User: The target is a DUF4258 domain-containing protein from Actinomycetota: MDDKRLSGYPDGGVVIAESARKHGVSDEDMVHAARHAIAEVGQGDRVLLIGAGLDGSLLEVVVLDPDTDPVIIHAMALRPKFYAYLPWGR
The starting binder is a nanobody: EVQLVESGGGLVQPGGSLRLSCTASGMDDSPDVMGWYRQAPGNQRELAATISSNGRPNYADSVKGRFTISRDKNTVYLQMNSLKPEDTAVYYCHLFIIDEDGSPDPYWGQGTQVTVSS

Predicted starting complex, target first:
Amino acid sequence: MDDKRLSGYPDGGVVIAESARKHGVSDEDMVHAARHAIAEVGQGDRVLLIGAGLDGSLLEVVVLDPDTDPVIIHAMALRPKFYAYLPWGR
Amino acid sequence: EVQLVESGGGLVQPGGSLRLSCTASGMDDSPDVMGWYRQAPGNQRELAATISSNGRPNYADSVKGRFTISRDKNTVYLQMNSLKPEDTAVYYCHLFIIDEDGSPDPYWGQGTQVTVSS
């Protein structure tokens, strides 16, 4: 029933580490991308989320401890090396 | 420089088995996720199986029950049983490292051909 990942959180309430800001992605863009992720990779205490920022461009976002106290630790424009993770179907 | 070396592919009849292996080297840290993706001619690369550093596997629905992934540190194995012609593809070893700054880095092998044909 409940999903404790960022997709289930209201706006505001996700922690953002300073490491996540080093590539110039705004807090709003990284949170939006994480909440509306179209791909999810990685297990254990970290997950890569791929989603769009507010302008629709794709971002890669890494979240530490996604099931407990999630912290965004990395965010930047999606690099081509991650295109293989994008969902297929339509 | 990270390098991935795959082996174990080949030609096999339907219902047969193959075992793939991949050894990763050149990393400072153990990878968080290792596994295989596969790509048939004319198709996009798709997940087959992954395994995390704590041993938790993940499988595509199309291979569940037939493939088994396992891992010993920087070496990953894929046991492929009950092979079907649909499994014919190039299988790419894959690993995923998140560095101490949180930056993710995926790496891909050169690929090994698996052909399932009568």
Where do they meet?

Model: The binder's CDR3 loop lies across target L48, V62, H74, F82 and Y85, a patch edged by basic K22, R46, R79 and K81. Numbering is sequential along each chain, and every swap is in the binder. All structures and binding effects here are model predictions, so experiments could disagree.

User: In CDR3, P104 rests against target V62, H74 and F82, and its backbone hydrogen-bonds to R79. Would P104E likely compromise the hold?

Model: Yes, likely compromising it. No reliable bound arrangement emerges. This largely nonpolar spot may need proline's rigid ring.

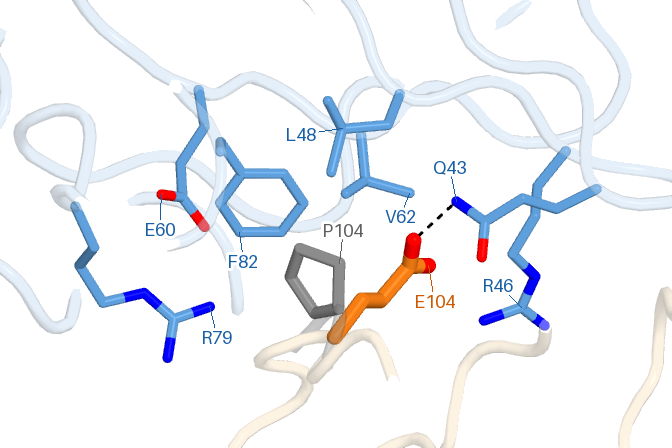
P104E near target V62, R79 and F82, with the old side chain gray, the new one orange and target residues blue. Dashes in these pictures mark polar contacts in a single prediction; the text counts only contacts that most of the models share.

User: Neighboring S103 grazes target H74 and R79. Say whether S103R hurts or helps predicted binding.

Model: It hurts, and the binder's placement becomes uncertain. This position may be choosy about its side chain.

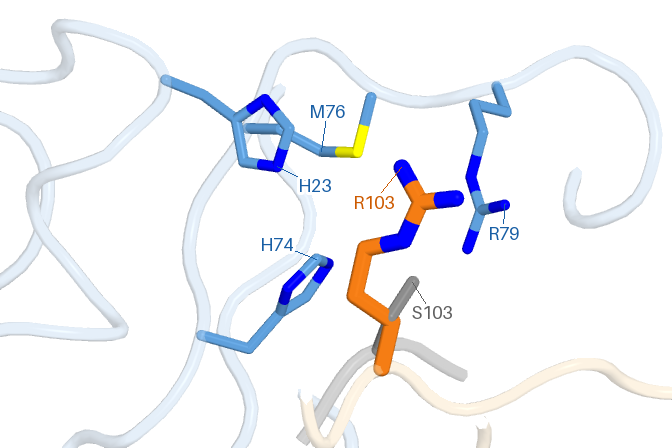
S103R beside target H74 and R79.

User: True or false: S103Y, at that same lightly touching serine, would boost predicted affinity.

Model: False; it goes down, again without a trustworthy complex. Tyrosine is neutral, so charge alone seems not to be the problem.

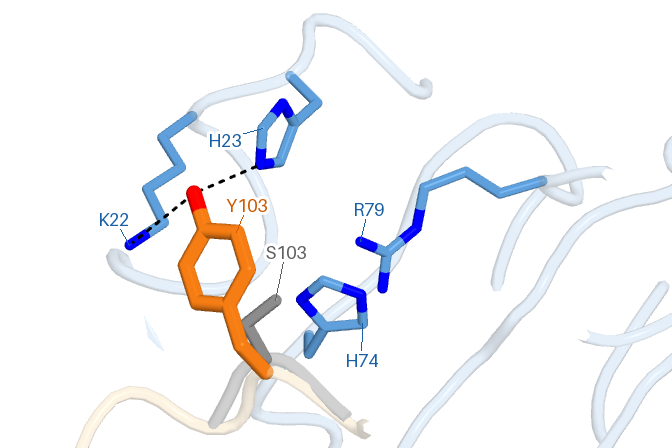
S103Y near target K22, H74 and R79.

User: D101 forms a salt bridge with target K22, and P104 sits against V62, H74 and F82. True or false: D101Q with P104V would favor modelled binding.

Model: False; it would disfavor it, leaving the docking unresolved. A charge and the ring vanish together, so neither can be blamed alone.

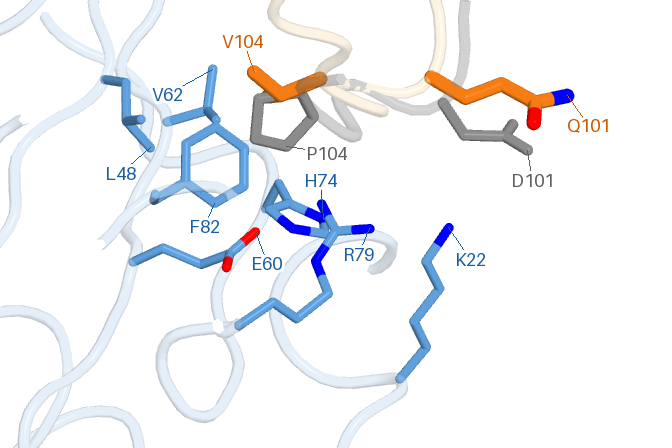
D101Q and P104V with target K22, V62 and F82.

User: True or false: P104N, replacing that nestled proline alone, is predicted to bind less tightly than the running best.

Model: True, and no dependable fit appears. Acidic and neutral replacements both fare worse, suggesting that proline's shape matters.

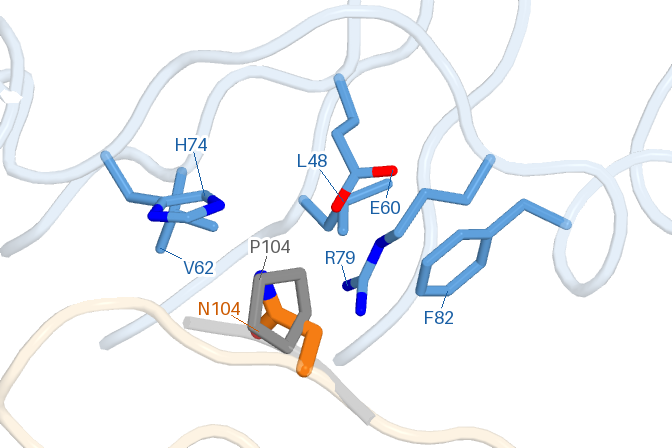
P104N among target V62, H74 and F82.

User: I97, in CDR3, makes no lasting contact with the target. Would I97Q likely compromise the hold?

Model: Unlikely; the hold would probably tighten greatly, and this variant becomes the running best. Q97 also stays off the target. Elsewhere, binder D32 gains a salt bridge to target R46, V33 meets target G42, and T50 hydrogen-bonds to target Q43, while F96 leaves target F82. The effect is presumably indirect, perhaps through how the loop sits.

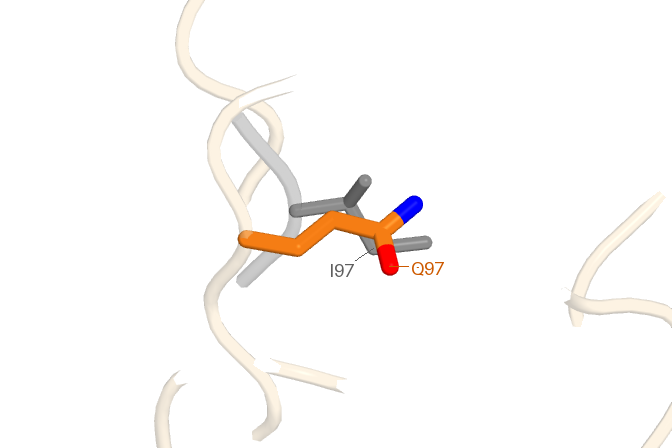
I97Q, with no target residue close enough to draw.

User: D32, in CDR1, now pairs with target R46. Say whether D32E hurts or helps predicted binding.

Model: It hurts badly. E32 lies against target Q43 instead, and binder V33, Q44 and T50 lose contacts with target G42, P87 and Q43, respectively. The charge is unchanged, so the salt bridge probably depends on aspartate's shorter reach.

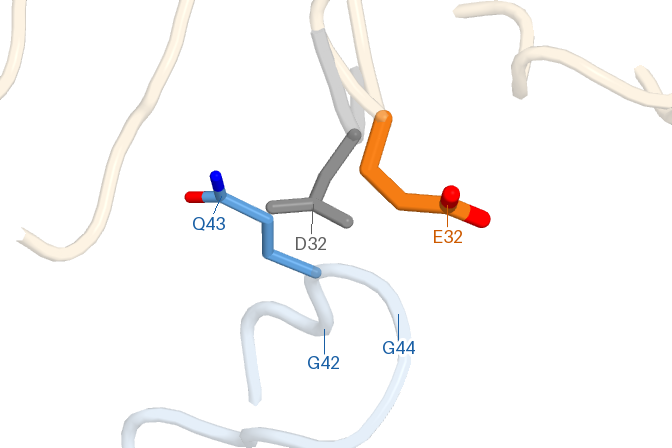
D32E near target G42 and Q43, with the old binder laid onto the new pose.

User: In the running best, S103 hydrogen-bonds to target R79. True or false: S103Y would boost predicted affinity here.

Model: False; it falls sharply, with no credible placement. Tyrosine's hydroxyl apparently cannot stand in for serine's.

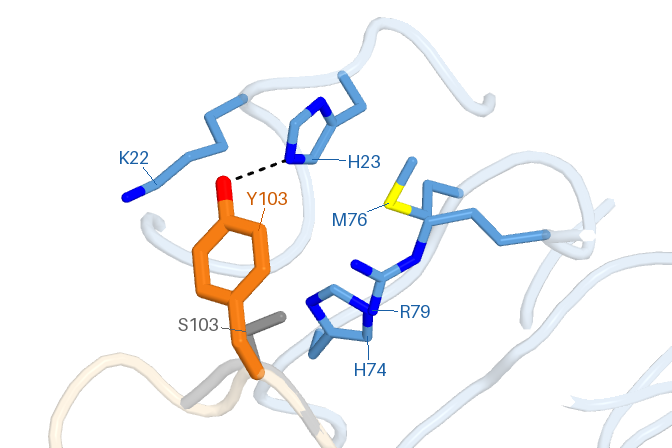
S103Y beside target H74, M76 and R79.

User: G102 brushes target V62, I73 and H74, next to S103's bond with R79. True or false: G102W with S103G would favor modelled binding.

Model: False; it would strongly disfavor it, and the complex is unresolved. Either tryptophan's bulk or the missing serine could disturb the loop.

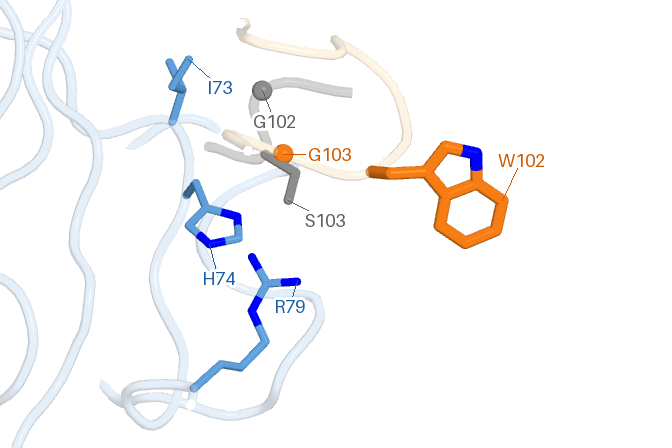
G102W and S103G near target I73, H74 and R79, laid onto the earlier design's pose.

User: S52, in CDR2, leans on target Q43. True or false: the S52N variant is expected to bind less tightly.

Model: True, much less tightly. N52 loses hold of Q43, and binder V33, Q44 and S103 lose contacts with target G42, W88 and R79, respectively. Such scattered losses suggest that the whole binder shifts.

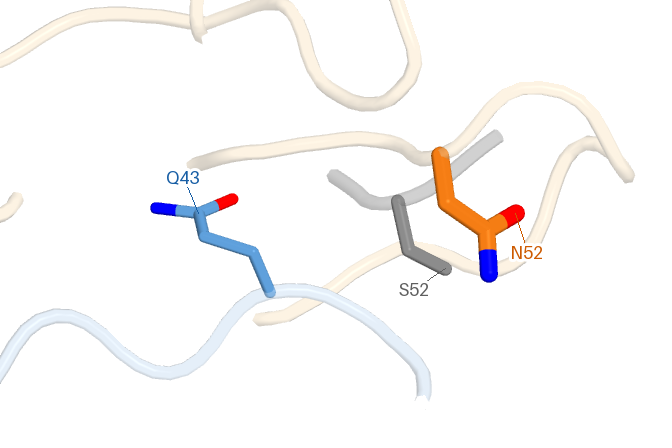
S52N beside target Q43.

User: Would S103A, at the serine bonded to target R79, likely compromise the hold?

Model: Yes, likely severely, with no convincing bound structure. Even a small replacement fares poorly, so serine may contribute through its hydroxyl or its effect on loop shape.

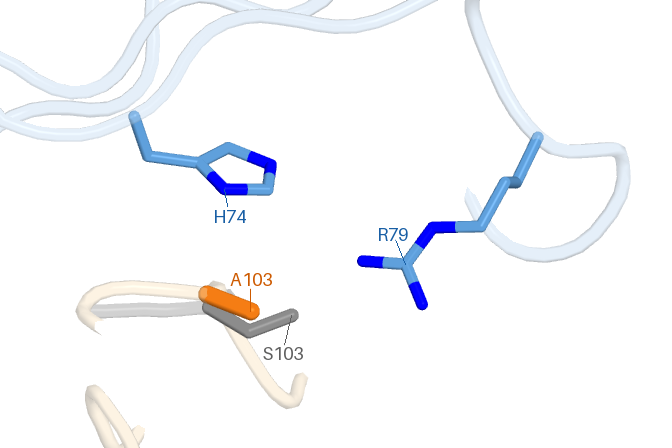
S103A next to target H74 and R79.

User: R56, in CDR2, has a backbone hydrogen bond with target Q43, and CDR3's I98 presses on target R46 and V62. Say whether R56L with I98Q hurts or helps predicted binding.

Model: It hurts greatly, and the binder finds no clear seat. Glutamine may suit nonpolar V62 poorly, but neither swap is isolated.

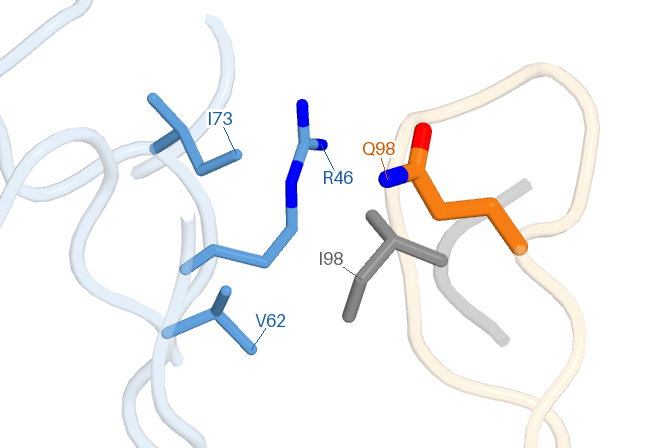
I98Q near target R46, V62 and I73.

User: D99, in CDR3, has no persistent target partner. True or false: D99Y would boost predicted affinity.

Model: True, it goes up, giving a new running best. Y99 has no partner either, but neighboring I98 gains a backbone hydrogen bond with target R46, perhaps from a reshaped loop. Binder V33 leaves target G42, and S103 loses its bond to R79, so that bond alone seems not to explain serine's importance.

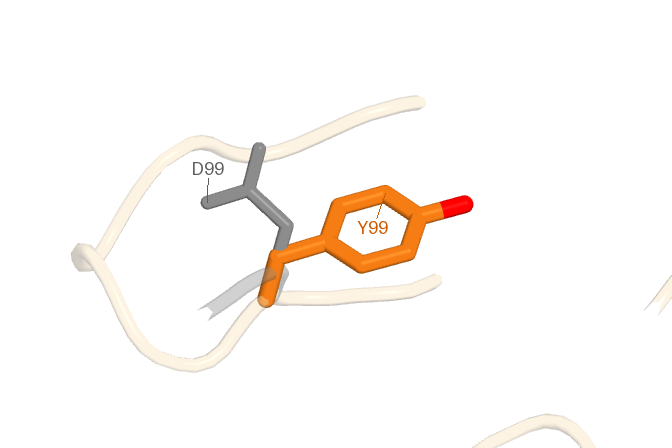
D99Y, with no target residue near enough to show.

User: S52 touches target Q43, and CDR3's P106 lies against target K81, F82 and Y85. True or false: relative to the running best, S52H with P106V would favor modelled binding.

Model: True, and both swaps are carried forward. H52 and V106 keep the same partners, so the contacts don't explain the gain. A snugger fit is possible, but neither swap can take sole credit.

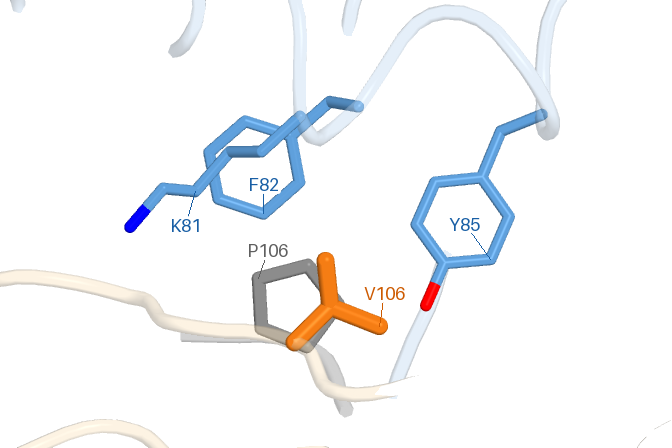
P106V against target K81, F82 and Y85.

User: V33, in CDR1, rests on target Q43. True or false: the V33H variant is predicted to bind less tightly.

Model: False; binding is roughly equal, and the running best stands. H33 moves to target G42, while binder T50 loses its bond to Q43. These changes may offset each other.

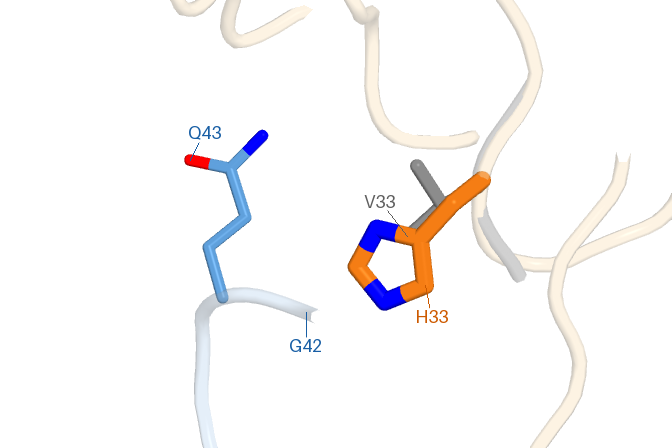
V33H near target G42 and Q43.

User: T50, in CDR2, hydrogen-bonds to target Q43, and D101 now only skims target S19, K22 and I73. Would T50S with D101F likely compromise the hold?

Model: Yes, likely compromising it. S50 keeps the bond, while F101 skims only S19 and I73. Losing an acid near K22 or threonine's methyl might matter, though the contacts barely differ.

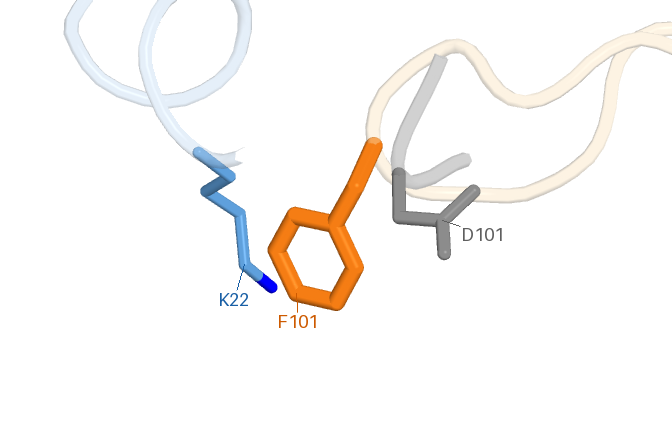
D101F near target K22.

User: I51, in CDR2, grazes target Q43, and CDR3's F96 covers target V41, G42 and L48. Say whether I51L with F96V hurts or helps predicted binding.

Model: It hurts heavily. L51 still grazes Q43, but V96 reaches only V41. Binder Q44 and R45 lose target W88 and A84, while Q44 and H52 gain hydrogen bonds to the backbone of target P87 and Q43. The missing aromatic ring plausibly leaves a gap, although I51L may contribute.

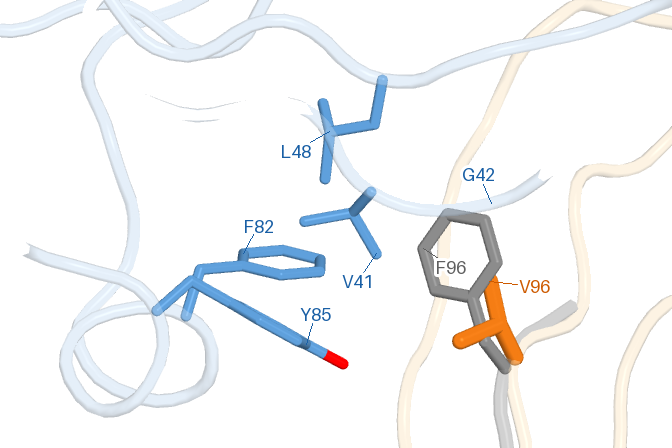
F96V among target V41, G42 and L48.

User: V33 and H52 both contact target Q43. True or false: V33L with H52S would boost predicted affinity.

Model: False; it stays about level, so neither is kept. L33 shifts to target G42, S52 only brushes Q43, and binder T50 and R56 lose their bonds to Q43. This edge seems to tolerate some rearrangement.

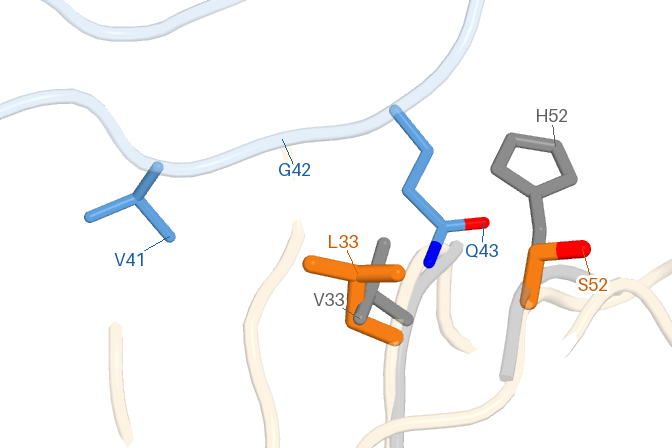
V33L and H52S near target V41, G42 and Q43.

User: H94, at the base of CDR3, lies against target Y85 and hydrogen-bonds to it. True or false: H94M would favor modelled binding.

Model: False; it would strongly disfavor it. M94 scarcely reaches Y85, and binder F96's renewed contact with target F82 does not compensate. Histidine probably matters because it offers both a flat ring and a hydrogen bond.

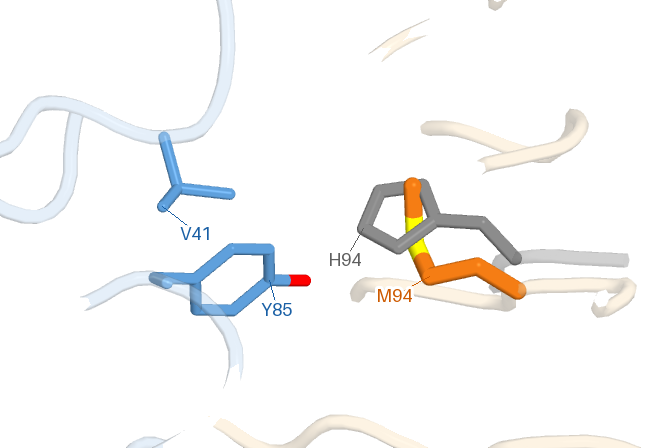
H94M near target V41 and Y85.

User: Which design is best overall?

Model: The one carrying S52H, I97Q, D99Y and P106V, predicted to bind far better than the start, with a confidently modelled interface: EVQLVESGGGLVQPGGSLRLSCTASGMDDSPDVMGWYRQAPGNQRELAATIHSNGRPNYADSVKGRFTISRDKNTVYLQMNSLKPEDTAVYYCHLFQIYEDGSPDVYWGQGTQVTVSS

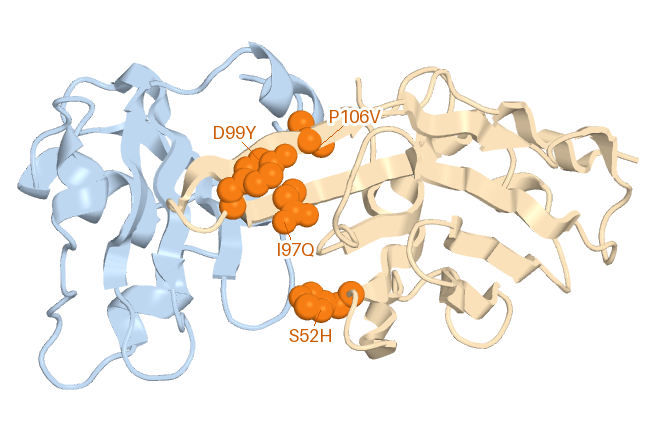
The final complex, target pale blue and binder pale orange, with changed side chains as orange spheres.

User: What does this target want from a binder?

Model: The predictions favor a nonpolar CDR3 face: aromatic F96 over target V41, G42 and L48, aliphatic I98 against R46, V47 and V62, rigid P104 among L48, V62, H74 and F82, and compact V106 against K81, F82 and Y85. The evidence for 96, 98 and 106 comes from paired swaps. Target Y85 wants a hydrogen-bonding ring at binder 94, with framework Y37 and W108 alongside.

Around that face, they favor short acids, binder D32 for target R46 and D105 for K81, and polar CDR2 partners for target Q43. Glutamine at binder 97 and tyrosine at 99 help without lasting contact, while 33 tolerates larger side chains. They argue against replacing S103 or P104, lengthening D32, or putting asparagine at 52 or methionine at 94.